# Tuning a minibinder against a bacterial macro domain

The target in this design run was a bacterial macro domain-containing protein, and the binder was a 66-residue miniprotein.

Target sequence: MIVKRGNFLAGLQAPGTLVAAPTNGVLTSRGLVMGAGAAKALAEAEPRLPHLFAEAVQREGILRNGVYLYGFVAVEAGGRSYGAFQTKGHFRDRADLGLVRLGASRLRRFLEARPGLEVHMAFPGIGLGGLDPREVLEALEEALAGVGNRVVLYRL

Starting binder sequence: MKLTFEEMKKAAYEMYEDYKKNPEKFGTSDQFPSLEDIKDLFENPEKNEKAIALYSPALVDYLKKR

A model of the two together, with the target as the first chain:
């Protein structure tokens, strides 16, 4: 696992990548809420994602107290994989390390089926999300231990 | 506190404008709704009943603390 400064959208410049952003569990008639931060940047790069992610979240998540809990979902658009890595339920919440652990476990399963897929992901739950970067990194490293896929986390 | 539909709409746009000016003031700002999301909620309320129900407590809390 590699941590670097930069823009996670760099993953869009190469084939065979999964590009993922931290997300929430809120759906509207416009799809998954992706109105700020890395999620907004991803939705601007691929405008189909709010609706594609909403469909995946409804299929793979559970509805609890009006928000969906899914941890991680992936969708395909334009021959590329995109990921929603859930850090919180409601967008007003702080990020939750338990959701990060769930998302990391589900990301592992996705990668186990896809050897050679390279992950480019915005560092989940840190900054305004409020999680300690060391705890998030430990959770990701623990869940992804022994996976052969290259994983690149981006922080600004 | 109970908000009418029009009070919720007014408060939602006020909260968005405060978020735009001072996003760090909002501890959840990394995934805040876009202006288009807010417009959709109040222009298509029948399609967004669950989302409006989730948004309402945030608006009440905002009005109490502003």
């Amino acid at each position: 696992m590699i941590v670097k400064r930069g823009n996670f959208l760099a993953g869009l410049q190469a084939p065979g990548t999964l590009v993922a952003a931290p997300t929430n569990g809120v759906l509207t008639s416009r799809g998954l809420v992706m109105g700020a931060g890395a999620a907004k940047a991803l939705a601007e790069a691929e405008p189909r994602l709010p609706h594609l992610f909403a469909e995946a979240v409804q299929r793979e998540g559970i509805l609890r107290n009006g928000v969906y809990l899914y941890g991680f979902v992936a969708v395909e658009a334009g021959g590329r994989s995109y990921g929603a890595f859930q850090t919180k339920g409601h967008f007003r919440d702080r990020a939750d390390l338990g959701l990060v652990r769930l998302g990391a476990s589900r990301l592992r399963r996705f990668l186990e089926a896809r050897p050679g897929l390279e992950v480019h992901m915005a560092f989940p739950g840190i900054g305004l999300g409020g999680l300690d970067p060391r705890e998030v990194l430990e959770a990701l490293e623990e869940a992804l231990a022994g996976v052969g896929n290259r994983v690149v986390l981006y922080r600004l | 506190m109970k908000l009418t539909f029009e009070e919720m709409k007014k408060a939602a746009y006020e909260m968005y404008e405060d978020y735009k000016k001072n996003p760090e003031k909002f501890g959840t700002s990394d995934q805040f709704p876009s202006l288009e999301d807010i417009k959709d909620l109040f222009e298509n309320p029948e399609k967004n009943e669950k989302a409006i129900a989730l948004y309402s407590p945030a608006l009440v809390d905002y009005l109490k603390k502003r």

Every structure and binding outcome here comes from computation, with no experimental measurement behind it.

The starting design met a site made mostly of loops. In the binder's own loop after helix 1, Gln31 hydrogen-bonded to the target's Thr23, Asn24 and Thr87, Asp30 formed a salt bridge with target Lys88, and Phe32 paired its backbone with that of target Ala36. Binder helix 2 lay against the target's Ser29 and Arg30, while helix 3 ran from Ser29 past Val26 and Val67 to His90, Phe91 and Arg92.

A script chose the mutations, and each trial was compared with the parent sequence, meaning the best design up to that point.

## Trial 1: M8Q

For M8Q, the predicted verdict on binding was unfavorable. Binder Met8, in helix 1, had no consistent contact with the target, yet the glutamine variant could not be placed with confidence. The contacts do not explain this, though a polar residue may support the binder's own fold less well.

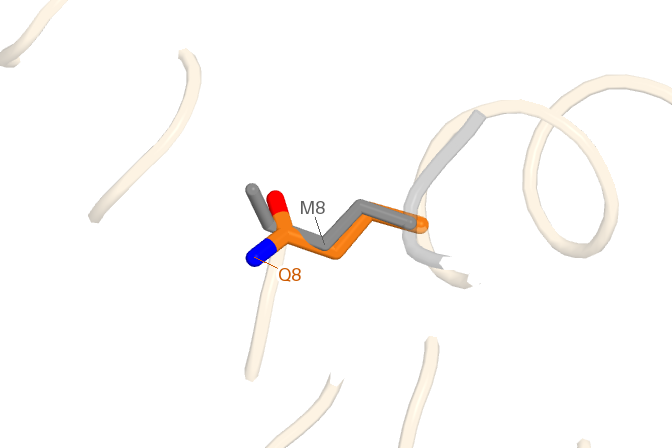
M8Q, with no target residue near enough to draw; close-ups show the old side chain in gray, the new in orange and target residues in blue. Each close-up shows one of several predicted models, with close polar atoms joined by dashes; the text follows the consensus of the predictions, so the two can differ.

## Trial 2: K47Y

The predicted effect of K47Y was a large reduction in binding. Lys47, in binder helix 3, had rested against target Ser29, and with tyrosine no reliable binding position emerged. A rigid ring may fit this spot less easily than a flexible chain.

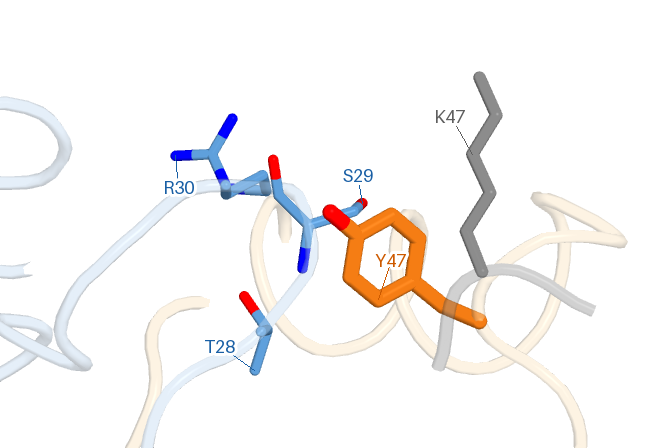
K47Y, overlaid on the parent's pose, beside target Thr28, Ser29 and Arg30.

## Trial 3: P33Q

With P33Q, modelled affinity fell sharply. Pro33, in the binder's loop, had nestled against target Val33 and Phe91, whereas the variant's placement was uncertain. Proline offers a compact nonpolar surface and restrains the backbone, and glutamine probably gave up both advantages.

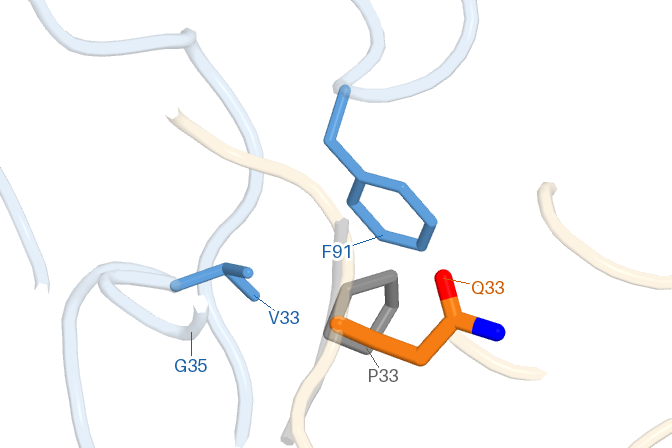
P33Q near target Val33, Gly35 and Phe91.

## Trial 4: T28E

T28E came out as affinity-neutral in the prediction. The binder's loop residue Thr28 had hydrogen-bonded to the backbone of target Phe91 and touched Phe91, Arg92 and Asp93. Glutamate instead formed a salt bridge with target Arg94, and its backbone bonded to Lys88. Binder Phe32 also gained a backbone bond to target Gly35. Gains and losses apparently balanced, and the parent sequence was retained.

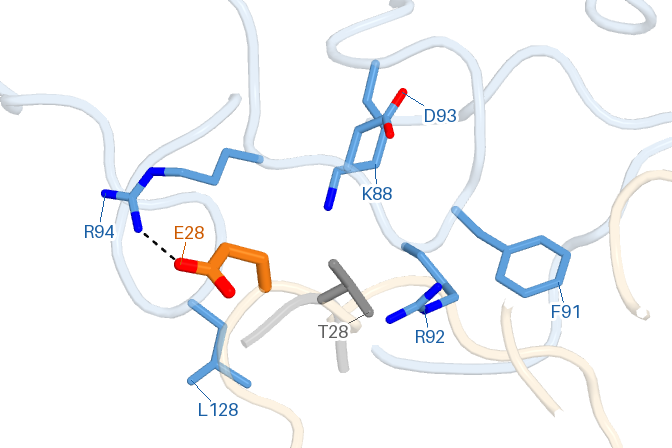
T28E among target Lys88, Phe91, Arg92, Asp93, Arg94 and Leu128.

## Trial 5: T28S, L41I and P57E

After T28S, L41I and P57E, predicted affinity turned out higher. Binder Ser28 traded threonine's contacts for a backbone bond to target Lys88 and contact with Arg94. In helix 2, Ile41 settled against target Thr28, which leucine had only grazed. In helix 3, Pro57 had made no lasting contact, but Glu57 reached target Arg92 with a salt bridge and a backbone hydrogen bond.

Better packing and charge pairing are both plausible causes, but the contributions cannot be separated. All three mutations entered the parent sequence.

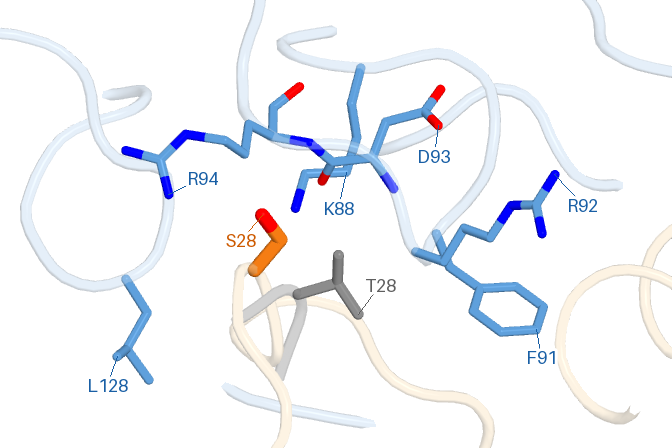
T28S with target Lys88, Phe91, Arg92, Asp93, Arg94 and Leu128.

## Trial 6: S34T

S34T was predicted to make a much poorer binder than the parent sequence. Ser34, in the binder's loop, only brushed target Arg30 and Gly35, yet threonine left the complex without a dependable arrangement. Such light contacts explain little, although a branched side chain might disturb the loop's shape.

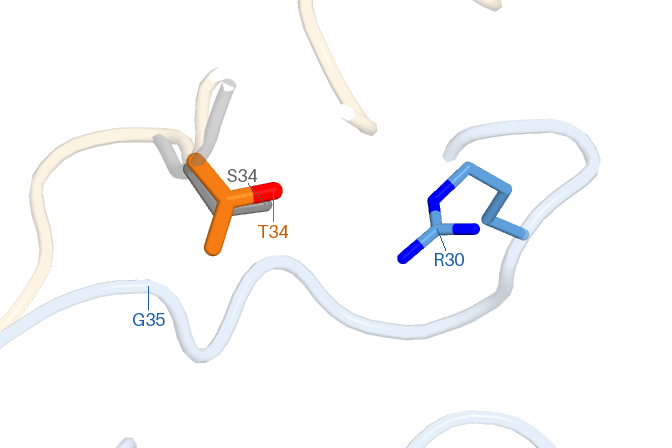
S34T beside target Arg30 and Gly35.

## Trial 7: D37S

The computed verdict on D37S was strongly unfavorable. Asp37, in binder helix 2, had formed a salt bridge with target Arg30. Serine is shorter and uncharged, and the variant found no convincing position, suggesting that this charge pair helped hold the helix in place.

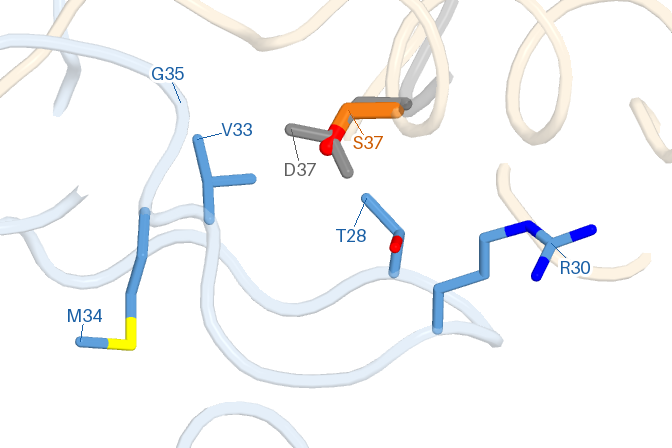
D37S near target Thr28, Arg30, Val33, Met34 and Gly35.

## Trial 8: S28V, S34H and D40H

Together, S28V, S34H and D40H greatly reduced predicted binding. In the parent sequence, Ser28 met target Lys88 and Arg94, Ser34 skimmed Arg30 and Gly35, and helix 2's Asp40 hydrogen-bonded to target Ser29 while lying against Arg30. The variant's placement was unreliable. Added bulk or the lost negative charge could be responsible, but no single mutation can be blamed.

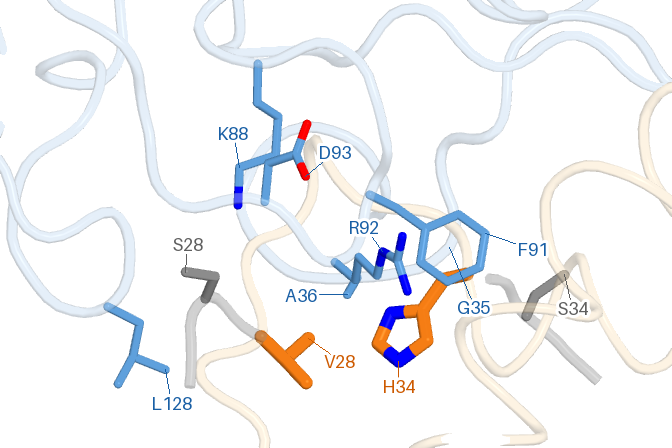
S28V and S34H, overlaid on the parent's pose, with target Gly35, Ala36, Lys88, Phe91, Arg92, Asp93 and Leu128.

## Trial 9: L54F

With L54F, expected affinity dropped steeply. Leu54, in binder helix 3, sat among target Val26, Gly66, Val67 and His90, and its backbone bonded to His90. Phenylalanine yielded no trustworthy complex. It is also hydrophobic, so its larger, flatter shape was the likely problem.

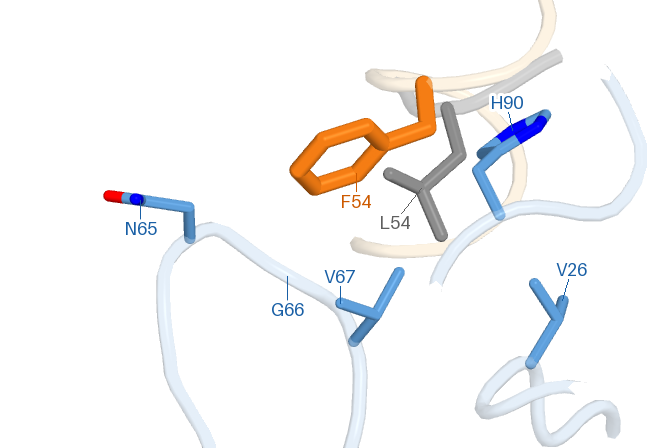
L54F among target Val26, Asn65, Gly66, Val67 and His90.

## Trial 10: Q31M, D40P and A58S

The combination of Q31M, D40P and A58S was modelled as strongly affinity-reducing, and its binding position was unresolved. Methionine cannot reproduce binder Gln31's side-chain hydrogen bonds to target Thr23, Asn24 and Thr87. Proline removed Asp40's bonding group for target Ser29 and could distort helix 2. Ala58, in helix 3, had only lightly met target His90, Phe91 and Arg92. The first two changes look more disruptive, but neither was tested alone.

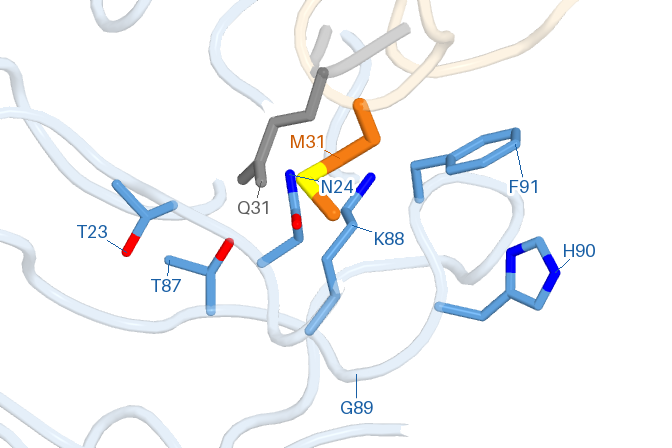
Q31M, overlaid on the parent's pose, with target Thr23, Asn24, Thr87, Lys88, Gly89, His90 and Phe91.

## Trial 11: A58E

Predicted affinity following A58E was far lower. Where binder Ala58 had made only glancing contact, glutamate lay against target His90 and Arg92 and formed a salt bridge with the arginine. Elsewhere, binder Glu36 lost contact with target Arg30.

Binder Glu57 and Asp61 already paired with Arg92, so another acid may have crowded like charges together or shifted the binder. A new salt bridge does not guarantee a better design.

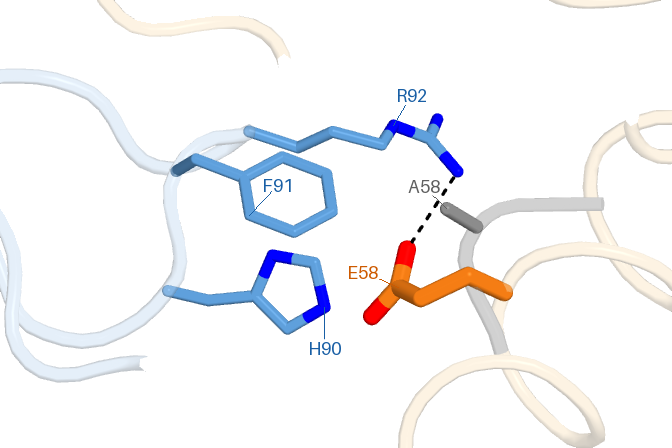
A58E beside target His90, Phe91 and Arg92.

## Trial 12: D40E

D40E was predicted to give a better binder than the parent sequence. Glutamate kept aspartate's hydrogen bond to target Ser29 and contact with Arg30, and now also packed against Ser29. Binder Ala58 came to rest on target Phe91 as well. The longer side chain may have allowed a closer fit with the same charge, and it was carried forward.

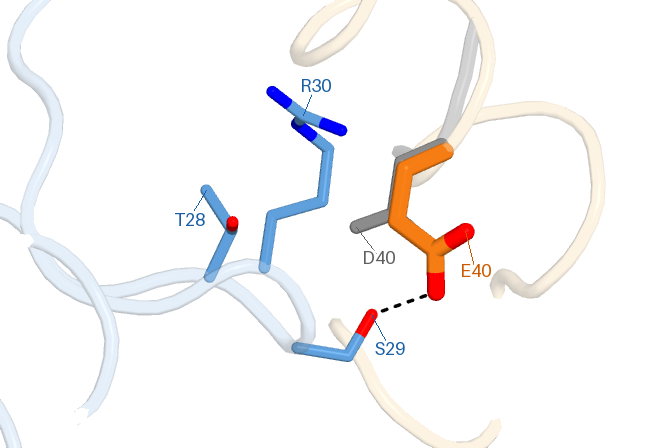
D40E with target Thr28, Ser29 and Arg30.

## Trial 13: L54H

For L54H, the binding prediction was decidedly unfavorable. With histidine in place of the binder's leucine, which had nestled among target Val26, Gly66, Val67 and His90, no credible docking arrangement appeared. A flat, polar ring probably matches this valine-lined patch poorly in both shape and chemistry.

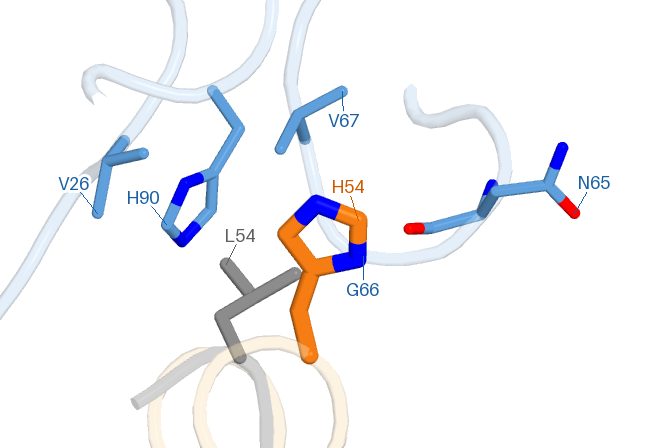
L54H among target Val26, Asn65, Gly66, Val67 and His90.

## Trial 14: G27D

Judged against the parent sequence, G27D improved predicted binding. Gly27, in the binder's loop, had no regular target contact, and aspartate only just reached target Arg92. That is too little to explain the gain, though longer-range attraction to the arginine or a less flexible loop might have helped. Asp27 was kept.

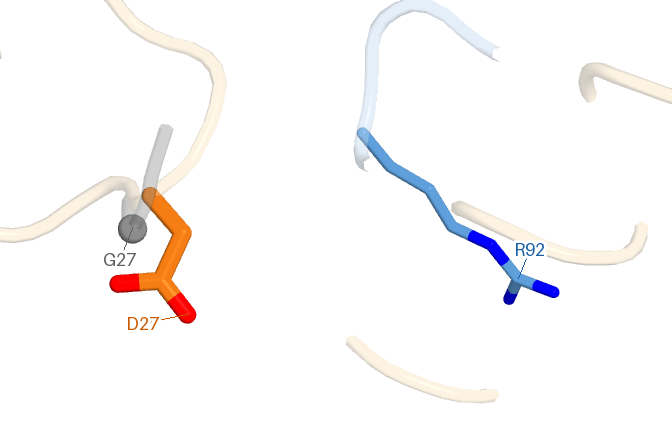
G27D near target Arg92.

## Trial 15: P33I, K50E and D61N

With P33I, K50E and D61N, computed affinity fell a long way. Binder Pro33 had touched target Val33 and Phe91, while in helix 3 Lys50 lay against target Leu63 and Asp61 paired with Arg92. The variant could not be positioned reliably. It lost a backbone restraint, reversed one charge and neutralized another, any of which could have mattered.

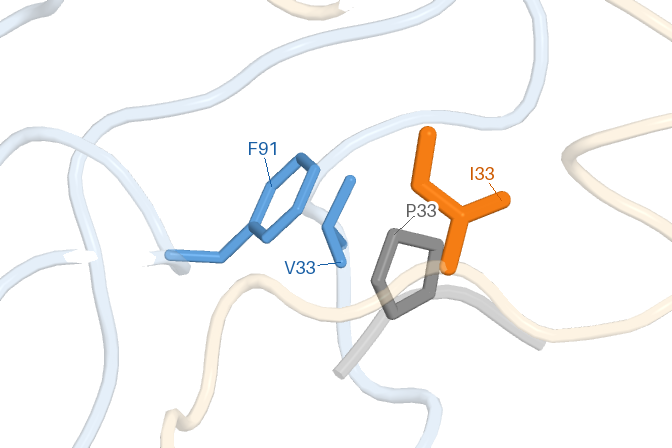
P33I, overlaid on the parent's pose, beside target Val33 and Phe91.

## Trial 16: S28G, F32P and N48L

S28G, F32P and N48L were jointly predicted to be severely affinity-reducing, with no well-defined complex. Binder Ser28 had by now only lightly touched target Lys88, Phe91 and Arg92. Proline lacks an amide hydrogen, which could break Phe32's backbone pairing with target Gly35 and Ala36. Leucine cannot make the side-chain hydrogen bonds that helix 3's Asn48 offered target Ser29. Their separate effects remain unknown.

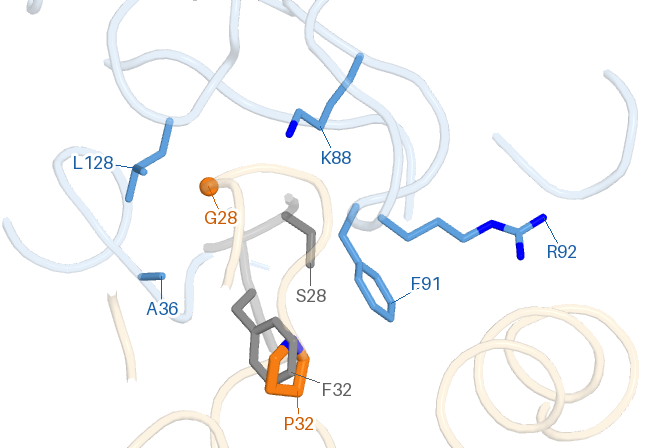
S28G and F32P, overlaid on the parent's pose, with target Ala36, Lys88, Phe91, Arg92 and Leu128.

## Trial 17: L54N

Modelled affinity after L54N turned out much lower. Asparagine hydrogen-bonded to the backbone of target Gly66 and still touched His90, but leucine's contacts with Val26 and Val67 and its backbone bond to His90 disappeared. Binder Pro33 also left target Val33, Ala58 left Phe91, and Glu57 lost its backbone bond to Arg92. Alongside the phenylalanine and histidine results, this suggests that the site depends on both leucine's shape and its nonpolar character.

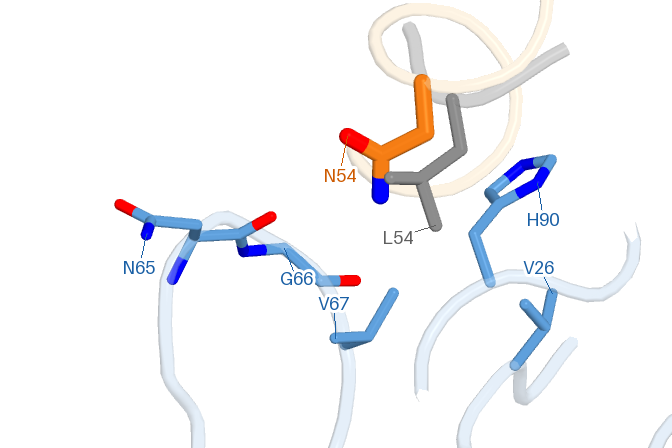
L54N among target Val26, Asn65, Gly66, Val67 and His90.

## Trial 18: S29G, E40D and Y55F

S29G, E40D and Y55F together made a likely better binder than the parent sequence, according to the prediction. The binder's loop residue Ser29 had grazed target Ala36 and Leu128, and glycine grazed only Leu128. Asp40 kept the hydrogen bond to target Ser29 and contact with Arg30, but no longer packed against Ser29. In helix 3, Phe55 lay against target Phe91 as tyrosine had.

Elsewhere, binder Tyr19 gained contact with target Ala36, and Ser28 bonded to the backbones of target Asp93 and Arg94, while Pro33 lost contact with Val33. The loop may have settled differently, but no one mutation can take the credit, and aspartate was not shown to beat glutamate at position 40. All three changes were kept.

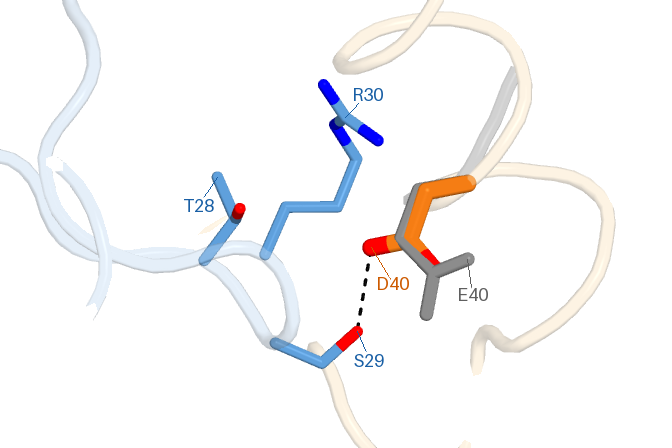
E40D with target Thr28, Ser29 and Arg30.

## The final design

Trial 18 produced the best design overall, with a confidently modelled interface and far better predicted binding than the start. It carried G27D, T28S, S29G, L41I, Y55F and P57E, with position 40 back at aspartate.

Final binder sequence: MKLTFEEMKKAAYEMYEDYKKNPEKFDSGDQFPSLEDIKDIFENPEKNEKAIALFSEALVDYLKKR

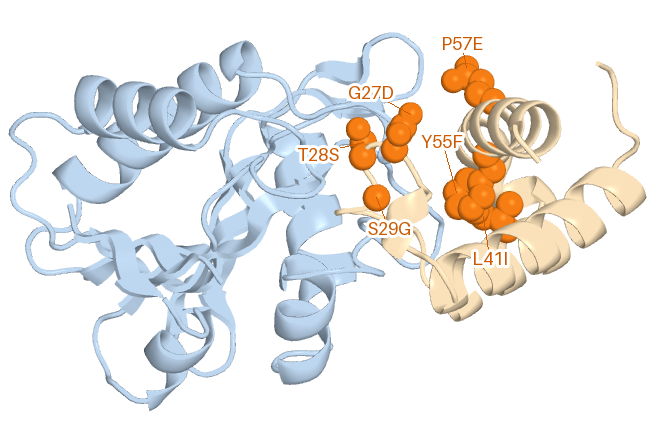
The final complex, with the target in pale blue, the binder in pale orange and side chains that differ from the start as orange spheres.

## What this target wants from a binder

The predictions favor leucine at binder position 54, against target Val26, Gly66, Val67 and His90. Around target Phe91 they favor nonpolar neighbors: Pro33, an aromatic ring at 55 and a small residue at 58.

They also favor well-placed acids. Binder Asp37 paired with target Arg30, Asp30 with Lys88, and Glu57 and Asp61 with Arg92, and Asp27 helped from the edge of the interface. Either aspartate or glutamate at 40 could bond to target Ser29. The best model also kept the hydrogen bonds of binder Gln31, Asn48 and the Phe32 backbone, although their individual importance was never isolated.

The predictions argue against rings or asparagine at 54, glutamine at 33, tyrosine at 47, an uncharged serine at 37 and a further acid at 58. They also favor keeping binder Met8 and Ser34, where substitutions hurt despite little or no direct contact with the target.